Fitting a minibinder to lactoylglutathione lyase

How can a small helical protein hold on to a surface made largely of loops? This site on lactoylglutathione lyase from Eubacteriales mixes greasy side chains, charged groups and exposed backbone. A binder has to cover the greasy parts while offering partners to any polar groups it cuts off from water. All structures here are computed models, so read every effect on binding as a prediction and not a measurement.

Target sequence: MKLFKSLFHVSLFCNDVKKSIEFYEKLGFEVLFYLQEKEGDEPWDYYIKVAHGQYIELQPVKGDNPHPHPDTAAYYDNQTAWHFALETEDMAQMIQVLNERGIEVVKSPEPDAERVYSIDDIFLSGDGCYVCWIVDPDGTPIELMEQVGETKQRMYDPA

Starting binder: MRRWTDEEAEAILAEGERLAREGAKNYALNQYLIKALEPYKSPEAWEFFTRELKERVERVRAAQ

Predicted complex (target, then binder):
């Protein structure tokens, strides 16, 4: 018996939810709906549609400080959740569009990572993917991936 | 899944290296590799050839 249908959403706290909405809209997503306590209130949750049945919730922080991304060396070792990934079918186009829209594309999520301006800045990874990164306004790293080879995902989870 | 011989590996890597010497950028090298690795259909081929070709390409570019 299968208890769960799918991964439905992730939720992110945002220091400035309007900046976050703008960022995710530049990725080509849109706010599908929002939740508010009553008419006229500032929404406490915005649902960004990534795809059918897949969402990112953006919620304004309560208080002054979400957990910003830590510095490089400690980054991978001192958090329990650290990134999510978005799959694209055209990495070359994605890089060009994101740069045109002012989204900084980088080779890794670390501070001072080398910029990516075109697909010519990326060599294929050993897992058979094009890979590059962006970082949202609150420091959440987002891995951008295109599967072009015989990935382990395709091998162990065939269509 | 098809394993490669040492001769096949050298042929693939030498051609990629030759393309880099002629000034091919990463996208062209990547497209070459995608086509060259198609017969093997294996994650092991991807891991080996991307690593090995990247190292050769970096060496070629450092020398230019």
């Amino acid at each position: 018996m299968k208890l769960f249908k799918s991964l439905f959403h992730v939720s992110l706290f945002c220091n400035d939810v309007k900046k976050s909405i703008e960022f995710y809209e530049k990725l080509g997503f849109e706010v599908l709906f929002y939740l508010q306590e009553k008419e006229g209130d500032e929404p406490w949750d915005y649902y960004i549609k990534v795809a059918h049945g897949q969402y990112i919730e953006l919620q304004p922080v309560k208080g002054d400080n979400p957990h910003p991304h830590p510095d490089t060396a400690a980054y991978y070792d001192n958090q329990t959740a650290w990134h999510f990934a978005l799959e694209t079918e055209d990495m070359a186009q994605m890089i060009q569009v994101l740069n045109e829209r002012g989204i900084e594309v980088v080779k890794s999520p670390e501070p001072d990572a080398e910029r990516v301006y075109s697909i010519d800045d990326i060599f294929l990874s050993g897992d058979g993917c094009y890979v590059c990164w962006i970082v949202d306004p609150d420091g959440t790293p987002i891995e951008l991936m295109e599967q072009v080879g015989e990935t382990k995902q395709r091998m162990y989870d065939p269509a | 899944m098809r394993r490669w011989t040492d001769e096949e590996a050298e042929a693939i890597l030498a051609e990629g290296e030759r393309l880099a010497r002629e000034g091919a950028k990463n996208y062209a090298l990547n497209q070459y590799l995608i086509k060259a690795l198609e017969p093997y259909k294996s994650p092991e081929a991807w891991e080996f050839f991307t690593r090995e070709l990247k190292e050769r390409v970096e060496r070629v570019r450092a020398a230019q």

The binder has 64 residues, and every residue numbered above 100 belongs to the target. The binder's second helix lies against the target's I119 to L124 stretch, Y130 and V148. Its third helix meets F123 to G128 and the region from G149 to M155. Each mutant is compared with the parent sequence, meaning the best design so far, and its swaps are carried forward only if it does better.

Mutant 1. Binder Q31 grazes target Y130, S42 grazes E150, and the backbone of E47 hydrogen-bonds to that of G126. What do Q31H, S42E and E47A do to the strength of the complex?

Result: They are predicted to weaken it. A47 keeps the backbone bond, which needs no particular side chain, but H31 finds no lasting contact. E42 puts an acid near the acidic E150, so repulsion may contribute.

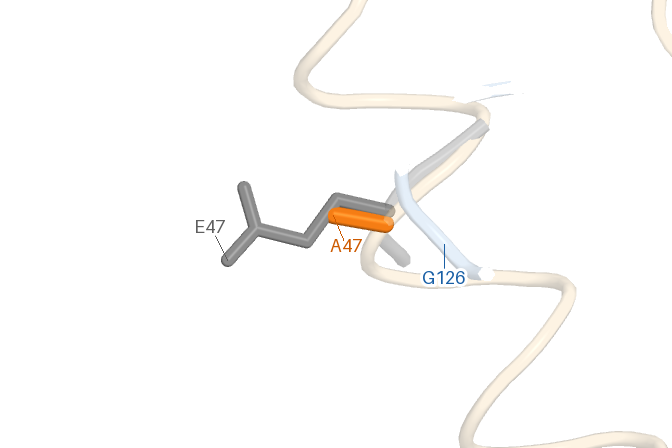
E47A beside target G126, with the old side chain in gray, the new one in orange and the target in blue. The close-ups each come from a single predicted structure, whose polar contacts are dashed; a bond that most other predictions lack is treated as absent in the text.

Mutant 2. N26 bonds to the backbone of D120 and touches I122 and F123, while K41 rests against E150 and K54 against F123. How do N26S, K41Y and K54Y affect recognition of the target?

Result: Predicted recognition suffers badly, and the binder cannot be placed reliably. Serine may be too short to do the work of N26, though either bulky tyrosine could also be responsible.

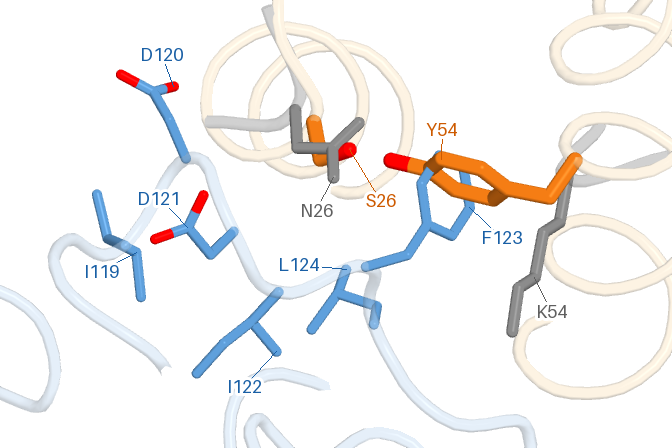
N26S and K54Y laid onto the parent's pose, with target I119 to L124.

Mutant 3. M1 only brushes M155, L29 lies against F123, and K41 meets E150. If the binder carried M1F, L29H and K41R, would its binding get stronger?

Result: No, it is expected to weaken sharply, with no dependable bound structure. R41 preserves the positive charge, so a likelier suspect is the polar histidine replacing leucine beside an oily ring.

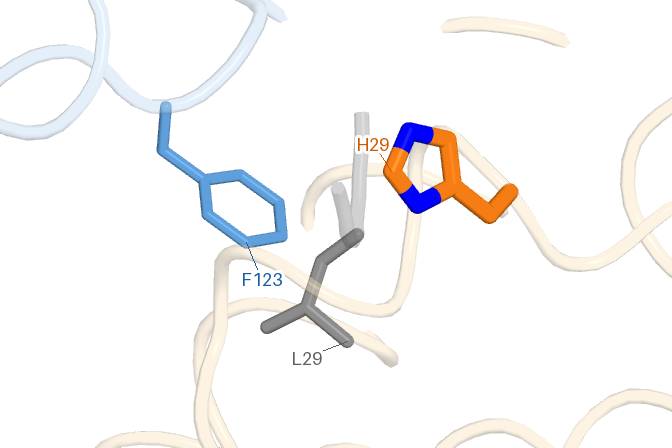
L29H laid onto the parent's pose, next to target F123.

Mutant 4. K25 leans on D120, L29 on F123, and Q31 lightly on Y130. Is the variant with K25R, L29G and Q31K an upgrade or a downgrade?

Result: A large predicted downgrade, with the binder's position left uncertain. Glycine removes the side chain that meets F123 and tends to loosen a helix, either of which could matter.

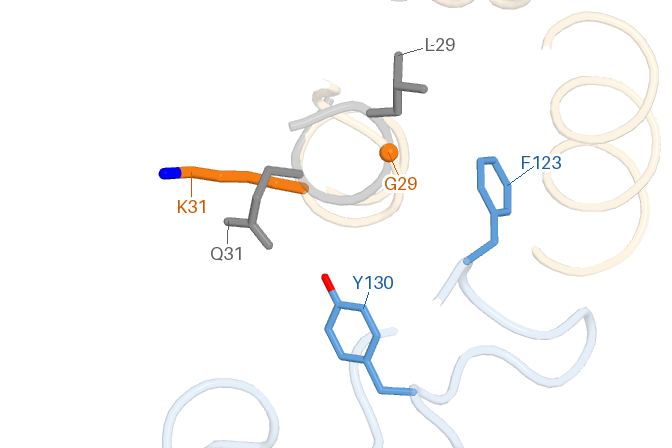
Q31K and L29G laid onto the parent's pose, with target F123 and Y130.

Mutant 5. Y27 contacts I119 and Y130, and its backbone bonds to D120. P43 sits against K152 and M155, and T50 against S125. Do Y27W, P43V and T50W impair binding?

Result: Yes, predicted binding is severely impaired, and no convincing arrangement emerges. Tryptophan is far larger than threonine and may crowd the loop at S125, but none of the swaps is tested alone.

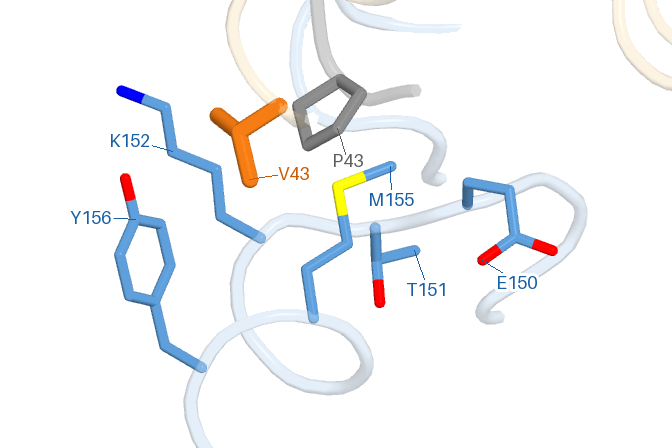
P43V with target E150, T151, K152, M155 and Y156.

Mutant 6. I34 covers L124 and V148, while A28 and S42 make only glancing contact with D120 and E150, respectively. What do A28N, I34V and S42K do to the strength of the complex?

Result: They weaken it in the prediction and leave the binding geometry in doubt. Valine is a carbon shorter than isoleucine and may cover that greasy pair less well.

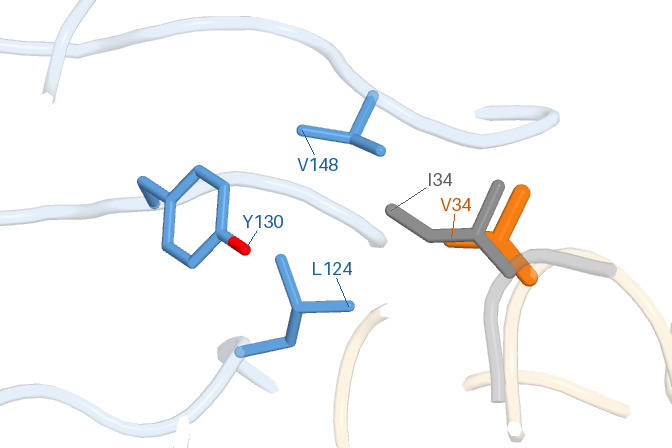
I34V near target L124, Y130 and V148.

Mutant 7. I34 touches L124 and V148, P43 touches K152 and M155, and W46 lies across L124, G128, G149 and E150. How do I34L, P43T and W46Y affect recognition?

Result: Predicted recognition improves greatly, and this mutant becomes the parent sequence. L34 and Y46 keep their predecessors' partners, while T43 adds E150 and T151. Elsewhere, L33 reaches L124, E47 forms a salt bridge with K152, and T50 bonds to the backbone of G126, although K41 leaves E150. The smaller ring at 46 and the loss of proline at 43 may let the third helix settle more closely, but the credit belongs to the three swaps together.

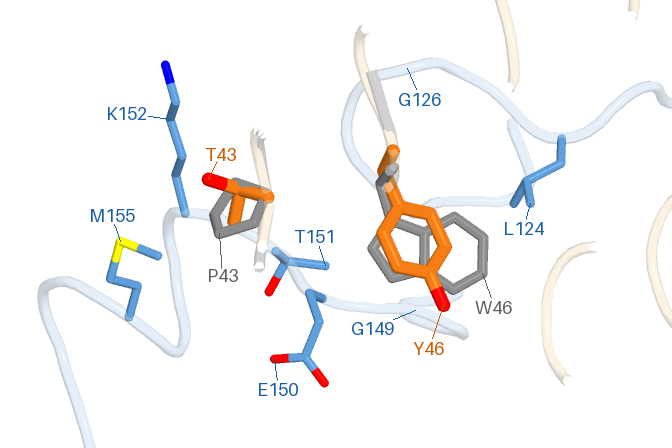
W46Y and P43T with target L124, G126, G149 to K152, and M155.

Mutant 8. L29 and L53 both touch F123, and S42 skims E150. With L29S, S42P and L53Y, would binding get stronger?

Result: No, it is predicted to fall steeply, and the model finds no trustworthy fit. Both leucines give way to hydroxyl-bearing residues, which probably spoils the oily pocket around F123. Proline may also reshape the binder's loop.

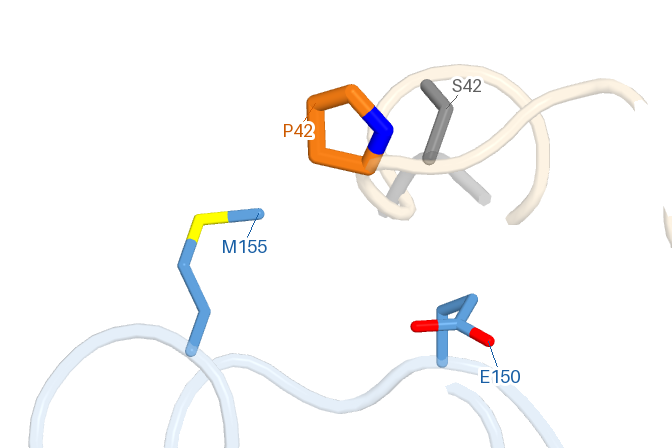
S42P laid onto the parent's pose, with target E150 and M155.

Mutant 9. N26 bonds to the D120 backbone and touches I122 and F123. L33 meets L124, and E47 bonds to G126 and pairs with K152. Is the variant with N26Q, L33F and E47H an upgrade or a downgrade?

Result: A predicted downgrade. Q26 bonds to D120 only through its own backbone, and H47 merely touches G126, losing both polar links. F33 stays on L124 and Y27 gains Y130, but L29, N30 and L53 all lose F123. The longer side chains at 26 and 33 may be nudging the helix out of place.

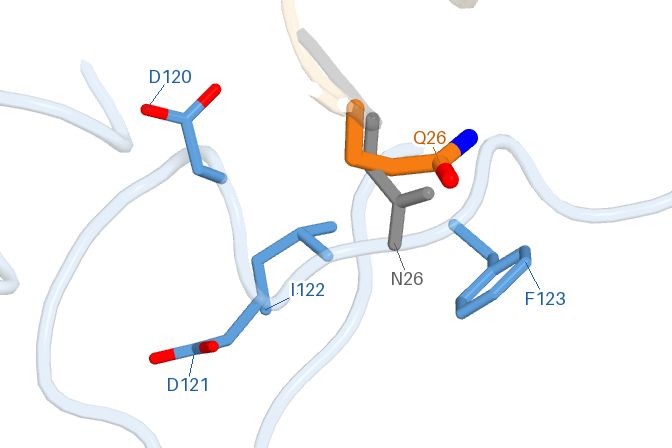
N26Q beside target D120, D121, I122 and F123.

Mutant 10. N30 hydrogen-bonds to the backbone of I122 and L124 and touches F123 and Y130. S42 skims E150, and Y46 spans L124, G128, G149 and E150. Do N30M, S42R and Y46N impair binding?

Result: Yes, heavily, according to the prediction, which yields no reliable complex. Methionine cannot replace the amide's hydrogen bonds, and asparagine offers much less surface than tyrosine, so two anchors are probably lost at once.

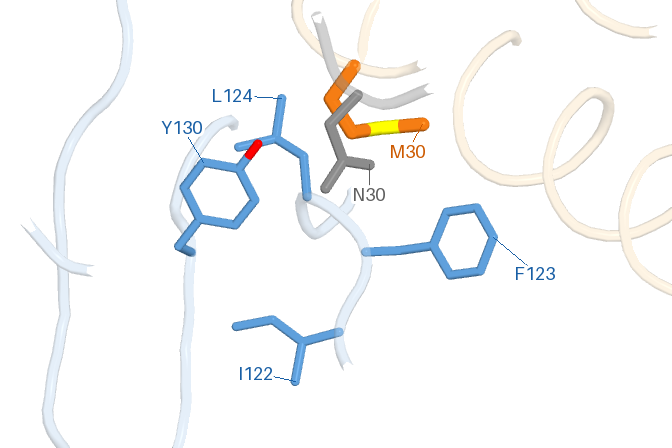
N30M with target I122, F123, L124 and Y130.

Mutant 11. T50 lies along L124 to G126 and bonds to the G126 backbone, while L53 and K54 touch F123. What do T50V, L53F and K54T do to the strength of the complex?

Result: They are predicted to weaken it. V50 keeps the same neighbours without the hydrogen bond. T54 stays on F123 and V57 joins it, but F53 and L29 lose that ring, and L33 loses L124. The rearranged packing may matter more than the missing hydroxyl.

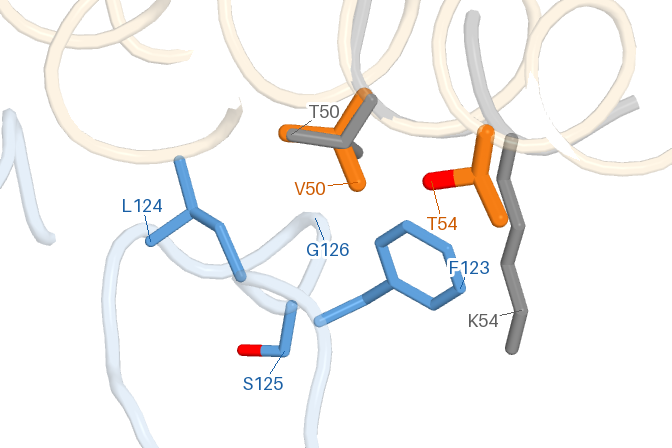
T50V and K54T with target F123 to G126.

Mutant 12. In the parent sequence, Q31 hydrogen-bonds to Y130, T50 bonds to G126, and K54 rests on F123. How do Q31L, T50N and K54R affect recognition?

Result: Predicted recognition suffers greatly, with no clear seat for the binder. Leucine cannot bond to Y130, and asparagine may fit the loop less well than a compact, branched residue does.

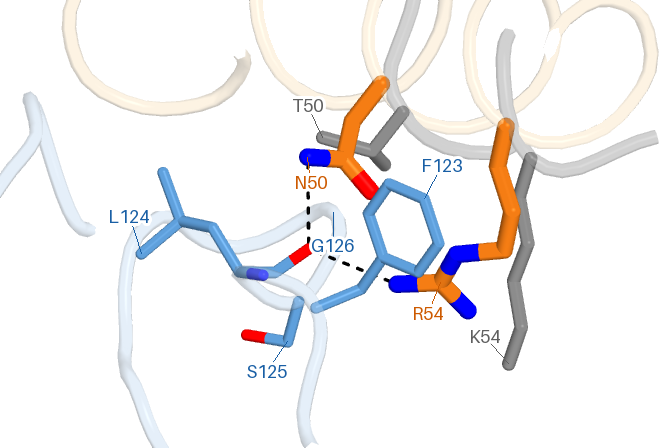
T50N and K54R with target F123 to G126.

Mutant 13. M1 has no lasting target contact, Q31 bonds to Y130, and L34 covers L124 and V148. If the binder carried M1A, Q31R and L34Y, would binding get stronger?

Result: No, it is expected to become much weaker, and the placement is unreliable. Tyrosine may be too bulky for the spot leucine fills, and arginine may not reproduce the glutamine's bond.

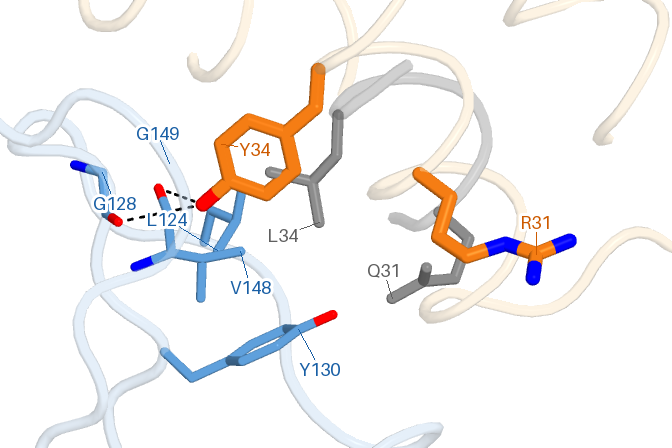
L34Y and Q31R with target L124, G128, Y130, V148 and G149.

Mutant 14. Y27 touches I119 and bonds through its backbone to D120, N30 holds the I122 and L124 backbone, and K54 meets F123. Is the variant with Y27L, N30R and K54F an upgrade or a downgrade?

Result: A major predicted downgrade, without a credible bound structure. Arginine can donate hydrogen bonds, but is probably too long to make them where asparagine does. Losing the ring at 27 may add to the cost.

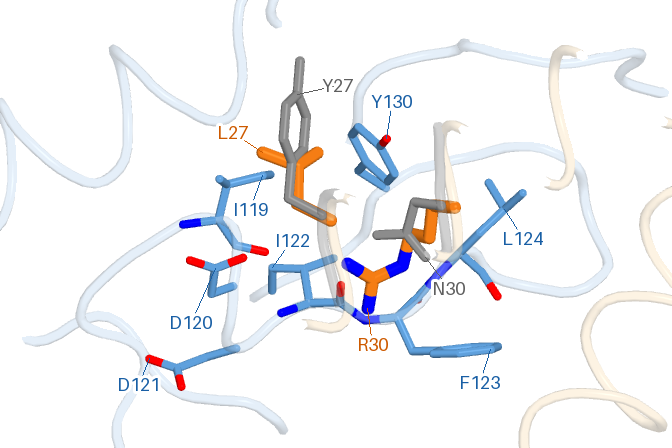
N30R and Y27L laid onto the parent's pose, with target I119 to L124 and Y130.

Mutant 15. M1 makes no regular contact, N30 bonds to I122 and L124, and E47 links to G126 and K152. Do M1F, N30L and E47Q impair binding?

Result: Yes, predicted binding drops sharply, and how the partners meet is unresolved. Leucine is close to asparagine in size but would leave the target's backbone groups without partners. Glutamine also lacks the charge for a salt bridge.

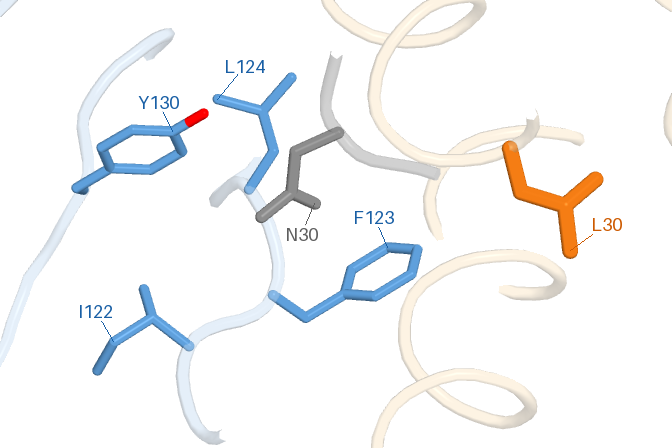
N30L laid onto the parent's pose, with target I122, F123, L124 and Y130.

Mutant 16. Y27 contacts I119 and D120, L29 contacts F123, and N30 bonds to I122 and L124 while touching F123 and Y130. What do Y27F, L29F and N30S do to the strength of the complex?

Result: They greatly weaken it in the prediction. F27 adds Y130 and a backbone bond with I122, and F29 stays on F123. S30 keeps both backbone partners but loses F123, while N26 shifts from D120 and I122 to D121. These contacts do not readily explain so large a drop.

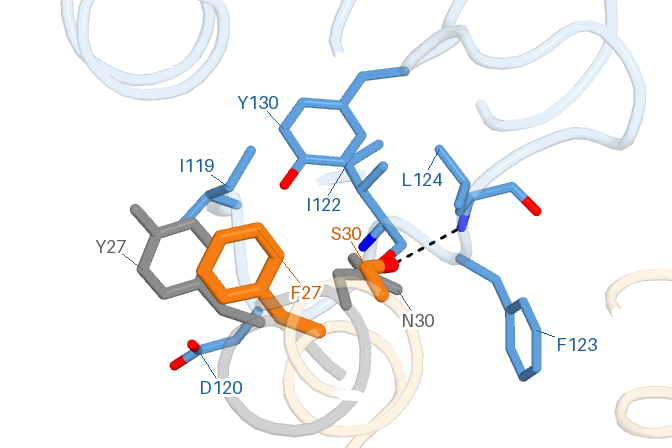
N30S and Y27F with target I119, D120, I122 to L124, and Y130.

Mutant 17. N30 bonds to the I122 and L124 backbone, L33 touches L124, and L34 covers L124 and V148. How do N30D, L33M and L34V affect recognition?

Result: Predicted recognition suffers. D30 keeps the L124 bond but trades I122 for Y130, plausibly because aspartate has no amide hydrogen to donate. N26 picks up I122, while Q31 loses its bond to Y130. M33 loses contact and V34 hardly reaches its partners, so thinner cover over L124 probably contributes.

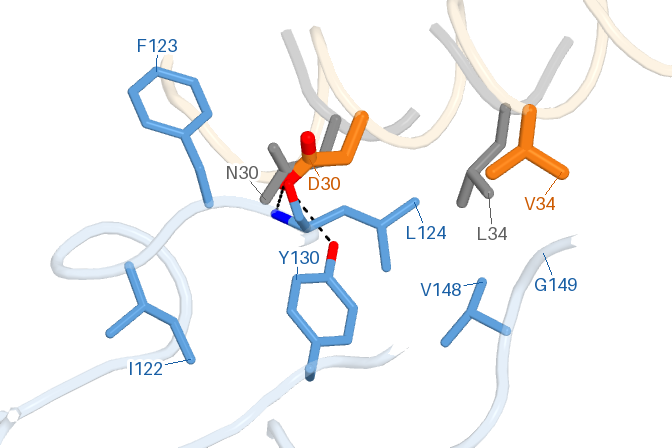
N30D and L34V with target I122 to L124, Y130, V148 and G149.

Mutant 18. K25 leans on D120, Y27 touches I119 and bonds to D120, and T50 lies along L124 to G126, bonding to G126. With K25G, Y27W and T50V, would binding get stronger?

Result: Yes, it is predicted to get stronger, and this mutant becomes the parent sequence. G25 only grazes D120, but N26 gains a bond to it through its own backbone. W27 keeps its D120 bond and spans I119 and Y130, while V50 gives up the G126 bond and adds F123. Broader greasy contact may explain the gain, perhaps helped by glycine's flexibility. Y27W and T50V also appear in the losing mutants 5 and 11, respectively, so accompanying swaps evidently matter.

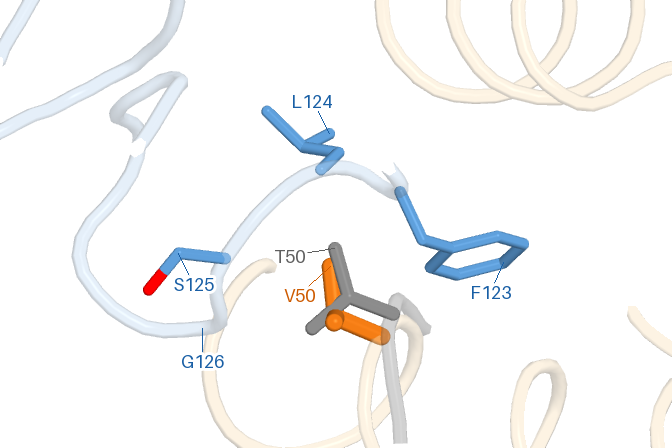
T50V against target F123, L124, S125 and G126.

The best design overall is mutant 18, which carries K25G, Y27W, I34L, P43T, W46Y and T50V. It is predicted to bind far better than the starting binder, and its interface is modelled with confidence.

Final binder: MRRWTDEEAEAILAEGERLAREGAGNWALNQYLLKALEPYKSTEAYEFFVRELKERVERVRAAQ

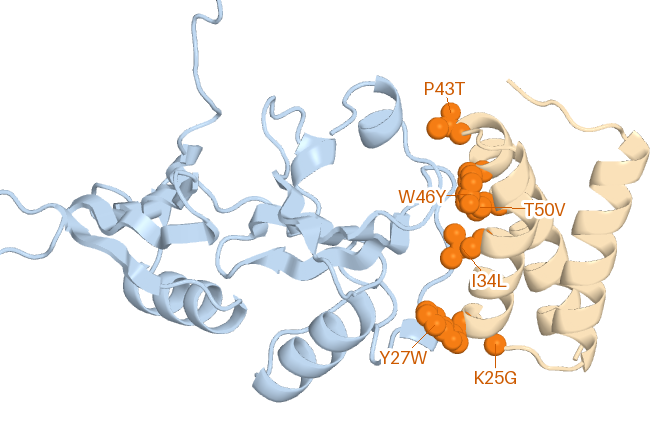
The final complex, with the target in pale blue, the binder in pale orange, and side chains that differ from the start as orange spheres.

What does this target want from a binder? The predictions favor a snug, oily surround for its F123 and L124, supplied by leucines at binder positions 29, 33, 34 and 53, a compact valine at 50, and K54 alongside. They favor aromatic rings to either side, with W27 across I119 and Y130, and Y46 across L124, G128, G149 and E150.

They also favor short amides facing exposed backbone, with N26 at D120 and N30 at I122 and L124. Every mutant that replaces either asparagine fares worse. Around the edge, the preferred design has Q31 bonding to Y130, T43 against E150 to K152 and M155, and an acid at 47 to pair with K152.

The predictions argue against polar or tiny residues at 29, greasy or charged ones at 30, valine or tyrosine at 34, and large rings at 50, 53 and 54. Since the swaps always come in groups, these preferences are inferences from combinations and are less certain for any single position.